# An antibody Fv against a Lentisphaera FHA domain

A phenylalanine on a β-strand, with a valine and a histidine nearby and charged residues around them, marked this site on an FHA domain containing protein from Lentisphaera. All structures and binding effects described here were computed, not measured.

Target sequence: MKGIKKHRVAFLDIKRLDEQVQTYKLKEGDTIIGRTKDNSIQLAFPNISRHHSKISFSNETYSIEDLESTNGTYVNGISIAKCVLHPNDVIEIGDTHLFYYEREELIS

Starting Fv: VH: QVQLVESGGGVVQPGRSLRLSCAASGFTFSDYHMHWVRQTPDRGLEWVAIILRYRGKQFYADSVKGRFTISRDNYKNTLYLQMNSLRAEDTAVYFCARTLTGEGTPHFMAYWGQGTLVTVSS VL: DIQMTQSPSTLSASVGDRVTITCRASQSIADRLAWYQQKPGKAPKLLIYKASTLETGVPSRFSGSGSGTEFTLTISGLQPDDFVTYYCLQGGLRSTFGQGTKVEIK

Predicted structure:
Amino acid sequence: MKGIKKHRVAFLDIKRLDEQVQTYKLKEGDTIIGRTKDNSIQLAFPNISRHHSKISFSNETYSIEDLESTNGTYVNGISIAKCVLHPNDVIEIGDTHLFYYEREELIS
Amino acid sequence: QVQLVESGGGVVQPGRSLRLSCAASGFTFSDYHMHWVRQTPDRGLEWVAIILRYRGKQFYADSVKGRFTISRDNYKNTLYLQMNSLRAEDTAVYFCARTLTGEGTPHFMAYWGQGTLVTVSS
Amino acid sequence: DIQMTQSPSTLSASVGDRVTITCRASQSIADRLAWYQQKPGKAPKLLIYKASTLETGVPSRFSGSGSGTEFTLTISGLQPDDFVTYYCLQGGLRSTFGQGTKVEIK
């Protein structure tokens, strides 16, 4: 036995129009997504609410919740209030895609 | 100039398979999401499937999910629709379509092929 | 999935008339609505996207309005080439079309 431990970490690849992909590593605290600078992920565009969506971690899983946004939060093309995220889910907020995925990382 | 040309349509019996192709030219194929849409006189336009440019994620209409597979070959600039377990209600003209923009949402279909006819009959 | 209900199914009009076609979404789609024109034997042509933005080369007699669940296409001063079929589309990852409106000469 090597004594090496692994855990799953989650990421968002953030893609909007002709912009390059930005990768965000999710943490176990809340991740707030919205237009203003006080969000964890700022999407500074007019069709995004000031505080649009929240990603939270509970029971070893990540969930996304719409924060009563003007234009809604969509997961795999379906408008949601709150749902659990699964690997390869596609989140839409305004005109932005956020690709949810997981990797195994070694605990050192 | 953007061009999309569908091929592979024909007459087939229920339960059989067909593969449609859509040859693309006049734009950077890998930069765009691509759709299949079908049409009958009675039902009008029906969206069938999309394949995203980023990570190749695919979504399907419920009527075809589990039977049809959308795919793309960015080297050959070609979009595909593999249609398995065909039913009479799959009879339609099938169009491929390119999105208005290469990125994000919404996924408006801006450029269309002329379509290929698929007839499923016994 | 989001259902799109388009009305009327058929519309009779004369050249020069102003006509309005309505599309209703089963849930809010914000401005993710497009309008298409289709001539017999041809592929659909994009007229309007994002509810109200005219596609390049589309005549200014076409206009779109609405957001959320209710959308309209207006044609001000119908021309002979406008007596064809029109579709709305909601442009989510899982797109859906309305059932179409045929505009016929009176």

H: and L: mark the binder's heavy and light chains, each numbered sequentially, and residues without a prefix belong to the target. A script made each mutant from the best design so far, called the parent.

## 1. H:L52D

Predicted binding for H:L52D was far weaker than the parent's. H:Leu52, in CDR-H2, had packed against Val90, His97 and Phe99, whereas the mutant could not be placed reliably. Burying a carboxylate against this largely nonpolar patch was probably costly.

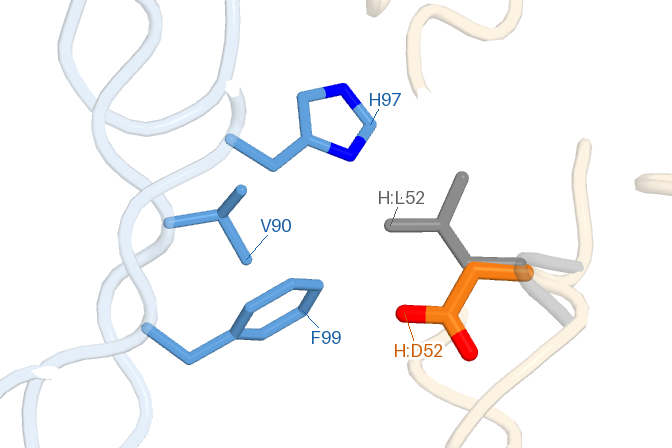
H:L52D overlaid on the parent's pose near Val90, His97 and Phe99, with the old side chain gray, the new one orange and target residues blue. In every panel, a dashed line is a polar contact in that particular model; the description keeps to bonds found in a majority of the models.

## 2. H:Y54Q

For H:Y54Q, modelled binding deteriorated sharply. H:Tyr54 of CDR-H2 had hydrogen-bonded to Asp13 and lain against it, Val21 and Phe99. No dependable pose emerged. Glutamine can still form hydrogen bonds, so the missing ring was the likelier problem.

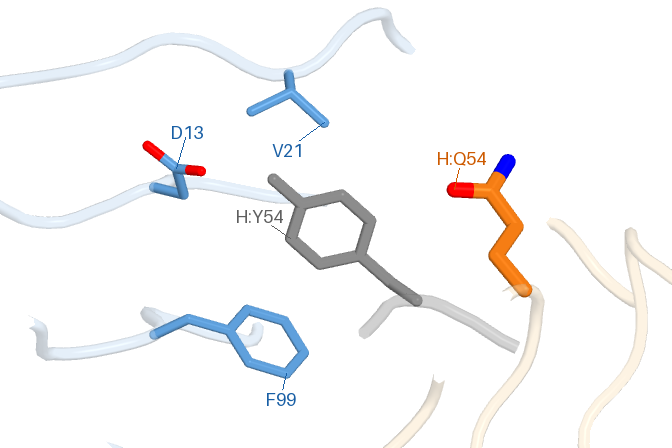
H:Y54Q overlaid on the parent's pose, with Asp13, Val21 and Phe99.

## 3. H:G104L and L:K50A

When H:G104L joined L:K50A, predicted binding suffered badly. H:Gly104 in CDR-H3 had only grazed Asp95 and His97, while L:Lys50 in CDR-L2 had formed a salt bridge with Asp95. The mutant's placement was uncertain, and either crowding at the glycine or the missing charge could have been responsible.

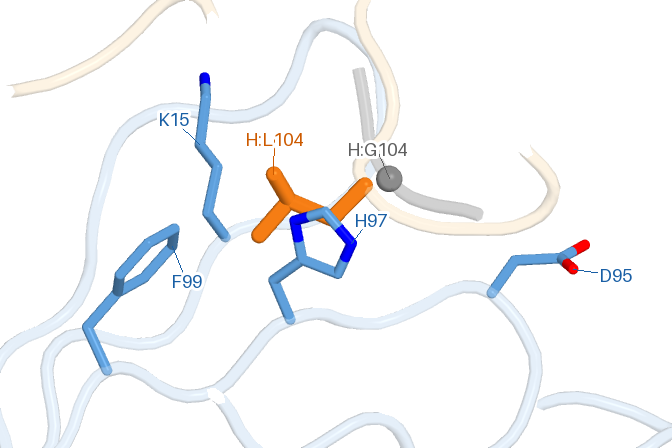
H:G104L superposed on the parent's pose, beside Lys15, Asp95, His97 and Phe99.

## 4. L:R32I

Mutation L:R32I was predicted to weaken binding greatly. L:Arg32 of CDR-L1 had rested on Tyr74 and made a salt bridge with Glu92. Isoleucine offers neither the reach nor the charge, which may explain why no convincing complex was found.

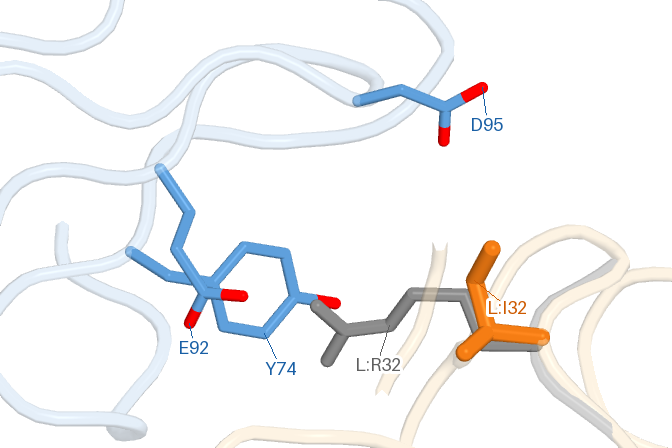
L:R32I overlaid on the parent's pose, with Tyr74, Glu92 and Asp95.

## 5. L:I29V and L:L93F

With L:I29V and L:L93F, the binder was expected to grip far less well. L:Ile29 in CDR-L1 had just brushed Tyr74, but L:Leu93 in CDR-L3 had nestled against Asn76, Gly77, Val90 and Glu92. A rigid ring may have fitted poorly there, although the pose was unreliable and the valine's share unknown.

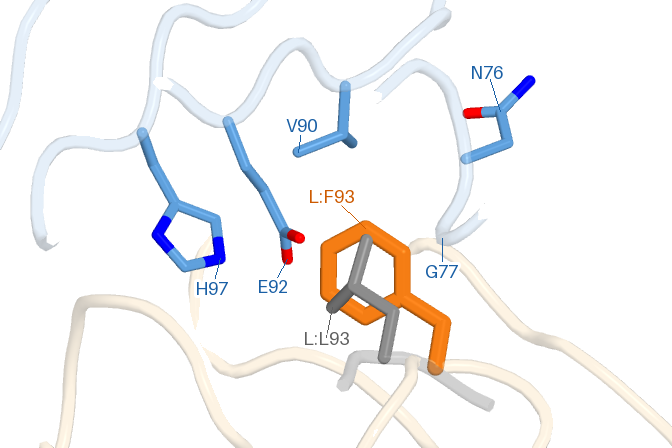
L:L93F with Asn76, Gly77, Val90, Glu92 and His97.

## 6. H:H33K, L:A30R and L:E55Q

Binding for the H:H33K, L:A30R and L:E55Q mutant looked much weaker in the model. H:His33 of CDR-H1 had lightly touched His97, L:Ala30 of CDR-L1 had packed against Asn71, and L:Glu55 of CDR-L2 had made no lasting contact. All three mutations added net positive charge, but without a trustworthy pose none could be singled out.

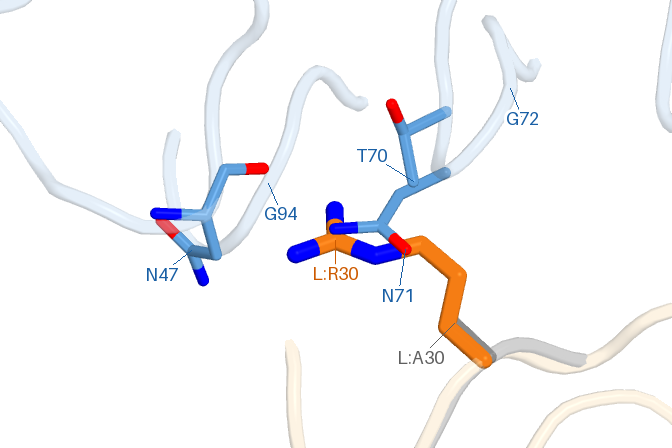
L:A30R overlaid on the parent's pose, near Asn47, Thr70, Asn71, Gly72 and Gly94.

## 7. L:R94E

For L:R94E, computed binding fell steeply, and no settled pose remained. L:Arg94 in CDR-L3 had only skimmed Asn76, Gly77 and Ile78, too little to explain the loss. Charge reversal may have disturbed the loop or its wider electrostatics.

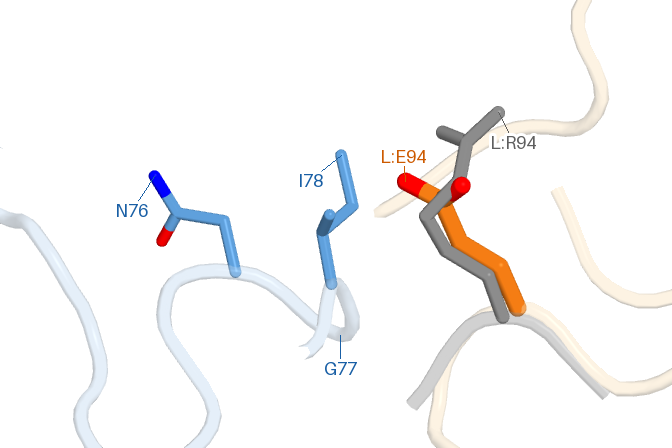
L:R94E superposed on the parent's pose, beside Asn76, Gly77 and Ile78.

## 8. H:E103L and L:I29V

As for H:E103L with L:I29V, predicted binding suffered heavily. H:Glu103 of CDR-H3 had packed against Leu17, and L:Ile29 had been marginal at Tyr74. Leucine might seem a natural partner for Leu17, yet the mutant could not be docked with confidence. The old contacts did not reveal why.

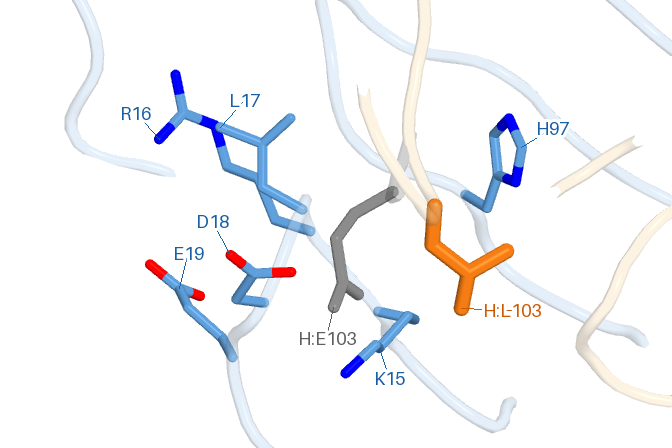
H:E103L with His97 and the stretch from Lys15 to Glu19.

## 9. H:L52P, H:F59S and L:S28Y

Mutations H:L52P, H:F59S and L:S28Y greatly weakened predicted binding. In CDR-H2, H:Leu52 had covered the Val90 patch and H:Phe59 had met Asn76 and Val90. The backbone of L:Ser28, in CDR-L1, had hydrogen-bonded to Tyr74. No credible pose resulted. Lost nonpolar packing or a proline-distorted loop were plausible, inseparable causes.

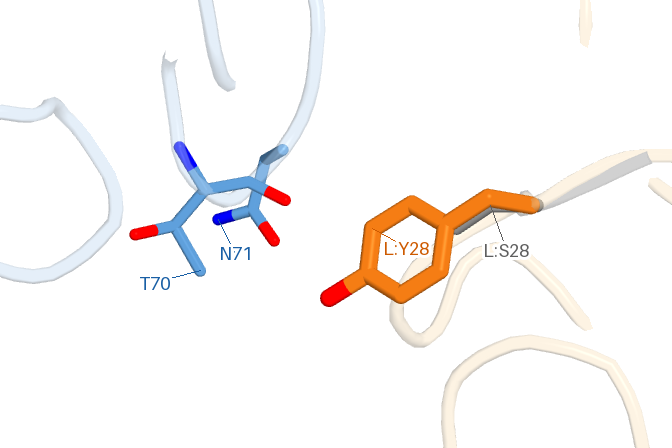
L:S28Y overlaid on the parent's pose, near Thr70 and Asn71.

## 10. H:E103Y

With H:E103Y, the modelled grip was far poorer, and the binder's position was unresolved. Tyrosine replaced the glutamate that had lain against Leu17. Since leucine had also fared badly, in company, this CDR-H3 position may have needed a charged or flexible side chain more than additional nonpolar surface.

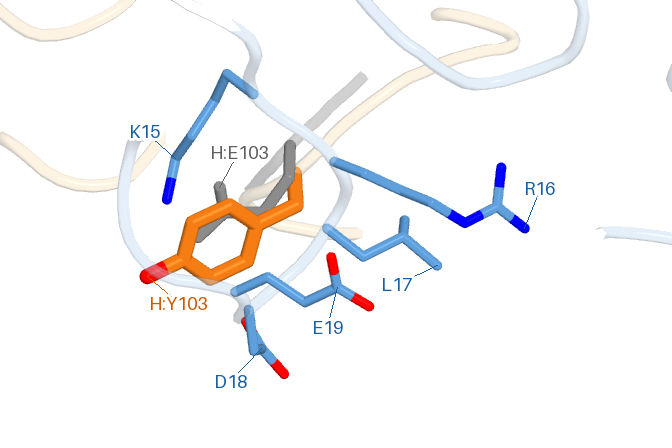
H:E103Y superposed on the parent's pose, alongside Lys15 through Glu19.

## 11. H:F59L, L:S28D and L:I29V

Predicted binding for H:F59L with L:S28D and L:I29V was below the parent's. Leucine reduced the side chain that had covered Asn76 and Val90, while the CDR-L1 mutations altered two residues next to Tyr74. The pose was again doubtful. L:I29V had now appeared in three weaker mutants, though never alone.

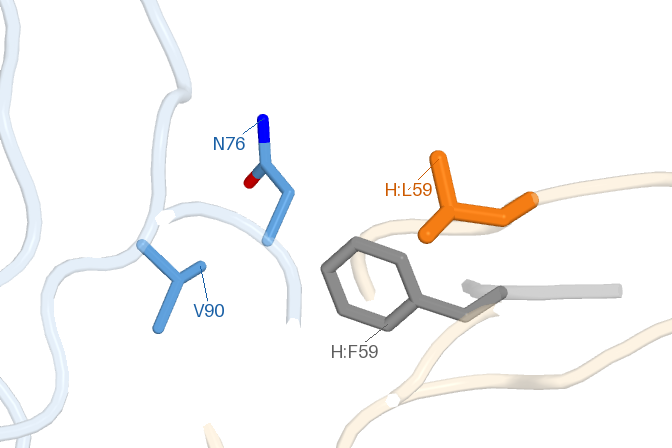
H:F59L beside Asn76 and Val90.

## 12. H:T105S, L:I29N and L:A30R

For H:T105S, L:I29N and L:A30R together, modelled binding improved. In CDR-H3, H:Ser105 gave up threonine's packing on Glu92 and His97 and its hydrogen bond to the Gly94 backbone. It kept the backbone-to-backbone bond with Asp95 and gained a hydrogen bond to Glu92. L:Asn29 made no persistent contact, and L:Ser28 lost its bond to Tyr74.

L:Arg30 still packed against Asn71, as alanine had, but also reached Tyr74 and formed a salt bridge with Asp95. That was a plausible source of the gain, although it was not isolated and the same mutation had been part of weaker mutant 6. All three mutations entered the parent.

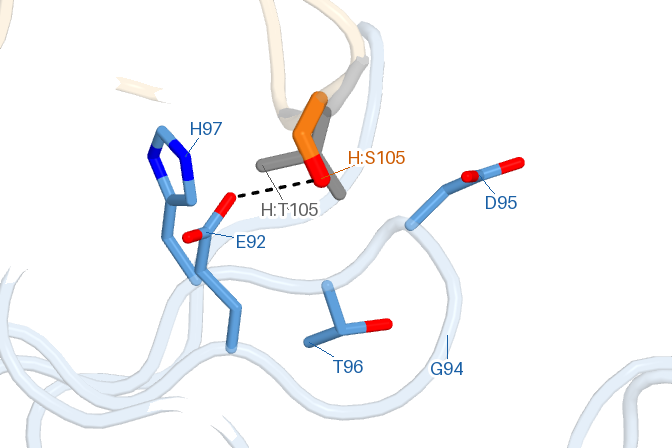
H:T105S with Glu92, Gly94, Asp95, Thr96 and His97.

## 13. H:R53Y

In the case of H:R53Y, predicted binding improved greatly, and the mutation was carried forward. H:Arg53 of CDR-H2 had held a positive charge close to Lys15. Tyrosine instead packed against that lysine and hydrogen-bonded to the Leu17 backbone, so the gain probably came from exchanging repulsion for a complementary surface.

Elsewhere, H:Glu103 settled against Asp95, H:His107 bonded to Glu92, and framework residue L:Ile2 met Ile78. H:Ser105 lost both its hydrogen bonds, and H:Leu52 left His97.

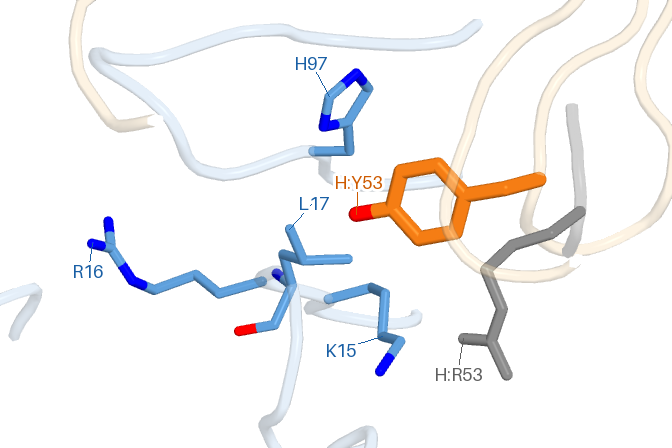
H:R53Y with Lys15, Arg16, Leu17 and His97.

## 14. H:Y53I, H:G104F and L:R32Y

Mutations H:Y53I, H:G104F and L:R32Y left predicted binding far below the new parent's. The pose shifted, and H:Ile53 retained none of tyrosine's contacts. H:Phe104 packed against Lys15 and His97, its backbone bonding to His97 instead of Asp95.

L:Tyr32 hydrogen-bonded to Asp95 and the Gly94 backbone, abandoning arginine's contacts with Tyr74, Gly77 and Glu92. L:Lys50 regained its Asp95 salt bridge, but the new contacts apparently could not compensate for those lost.

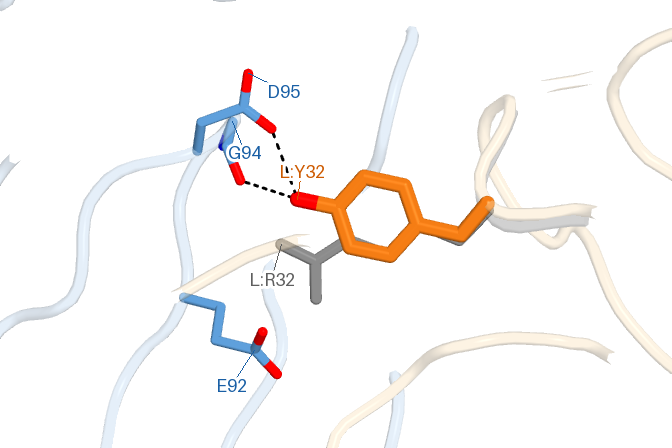
L:R32Y near Glu92, Gly94 and Asp95, with the parent laid onto the mutant's pose.

## 15. H:Y53F and L:L93A

With H:Y53F and L:L93A, the binder was predicted to hold less well. H:Phe53 stayed against Lys15 and touched His97, but had no hydroxyl to bond with the Leu17 backbone. L:Ala93 kept Asn76 while losing Gly77 and Val90. Either the missing hydrogen bond or the thinner packing could have accounted for the decline.

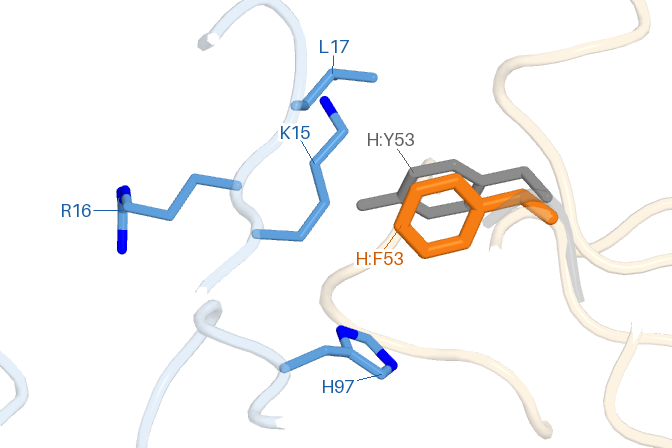
H:Y53F beside Lys15, Arg16, Leu17 and His97.

## 16. H:D31F and L:R32W

Computed binding for H:D31F with L:R32W was much lower, with no reliable pose. H:Asp31 of CDR-H1 had packed against Leu17, close to the like charge of Asp18. Any relief of that repulsion was apparently outweighed. Tryptophan could not reproduce the salt bridge from L:Arg32 to Glu92, a deficiency shared with the earlier isoleucine and tyrosine.

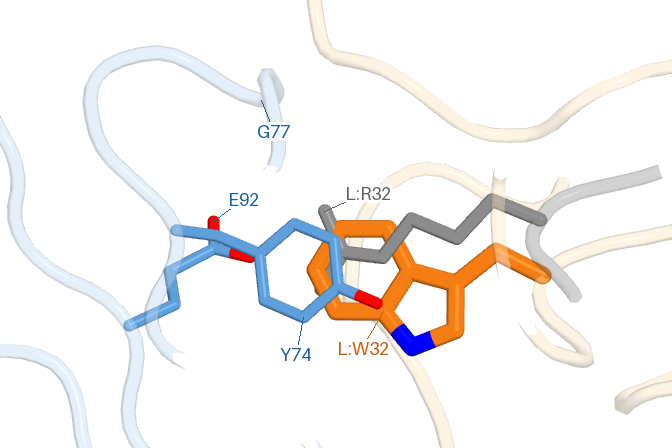
L:R32W with Tyr74, Gly77 and Glu92.

## 17. H:Y54L and L:S28E

For H:Y54L with L:S28E, predicted binding deteriorated markedly. H:Leu54 kept Val21 and Phe99 but lost the Asp13 hydrogen bond and the packing against Lys15. L:Glu28, like the serine in this parent, made no stable contact. Despite new contacts from H:His33 and H:His107 to His97, the pair fared poorly, suggesting that a nonpolar side chain at H:54 was not enough.

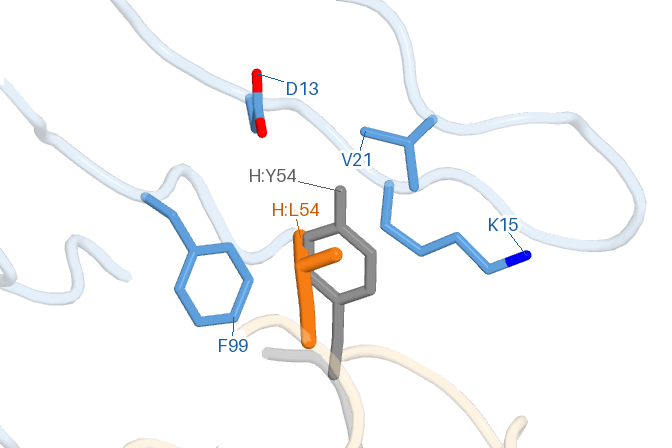
H:Y54L with Asp13, Lys15, Val21 and Phe99.

## 18. H:Y54F and H:M109A

With H:Y54F and H:M109A, predicted binding improved, and both mutations were kept. H:Phe54 gave up the Asp13 hydrogen bond but packed against Asp13 and His97 as well as Lys15, Val21 and Phe99. H:Lys57 also reached Phe99, while H:Arg55 left Tyr101.

Neither methionine nor alanine at H:109, in CDR-H3, made steady target contact, though an indirect effect remained possible. Alongside the glutamine and leucine results, this suggested that the ring at H:54 mattered more than its hydroxyl.

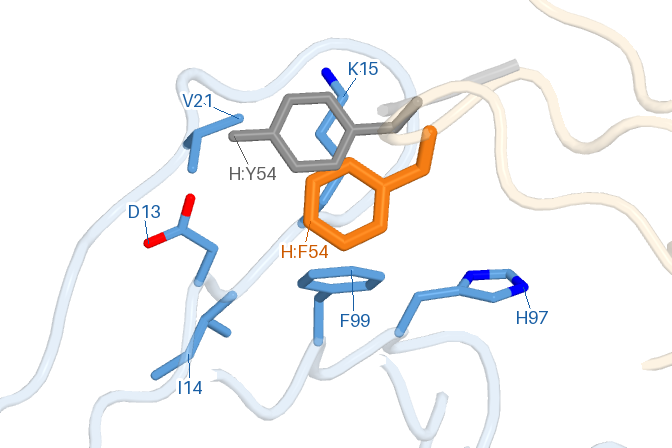
H:Y54F with Asp13, Ile14, Lys15, Val21, His97 and Phe99.

## What the target wanted

Mutant 18 was the best design overall, with a confidently modelled interface and predicted binding far above the start. It carried H:R53Y, H:Y54F, H:T105S, H:M109A, L:I29N and L:A30R.

Final Fv: VH: QVQLVESGGGVVQPGRSLRLSCAASGFTFSDYHMHWVRQTPDRGLEWVAIILYFRGKQFYADSVKGRFTISRDNYKNTLYLQMNSLRAEDTAVYFCARTLTGEGSPHFAAYWGQGTLVTVSS VL: DIQMTQSPSTLSASVGDRVTITCRASQSNRDRLAWYQQKPGKAPKLLIYKASTLETGVPSRFSGSGSGTEFTLTISGLQPDDFVTYYCLQGGLRSTFGQGTKVEIK

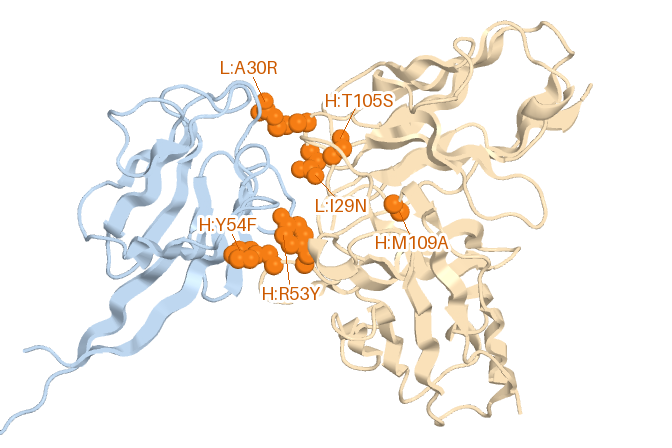
The final complex, with the target pale blue, the binder pale orange and side chains that differ from the start as orange spheres.

On the strand face, the predictions favored aromatic and nonpolar side chains from CDR-H2: leucine at H:52 against Val90, tyrosine at H:53 against Lys15, and an aromatic ring at H:54 over Val21, His97 and Phe99. H:Arg55 supplied a salt bridge to Asp13, though it was never varied. The Leu17 hydrogen bond of H:Tyr53 was absent from the final model, leaving its hydroxyl's value uncertain.

Around Tyr74, the predictions favored arginine at L:32, paired with Glu92, and a medium-sized leucine at L:93 against Asn76 and Gly77. L:Asn29 and L:Arg30, which arrived together, ended up bonding to the backbone of the loops there, the asparagine at Gly77 and Ser79 and the arginine at Thr70 and Asn71. The final model had no salt bridge from L:Arg30 to Asp95.

The predictions argued against positive charge beside Lys15, a carboxylate at H:52, nonaromatic residues at H:54, and replacing L:Arg32, H:Glu103 or L:Arg94. Bulk at H:104 and smaller residues at H:59 also looked unfavorable, but were tested only alongside other mutations.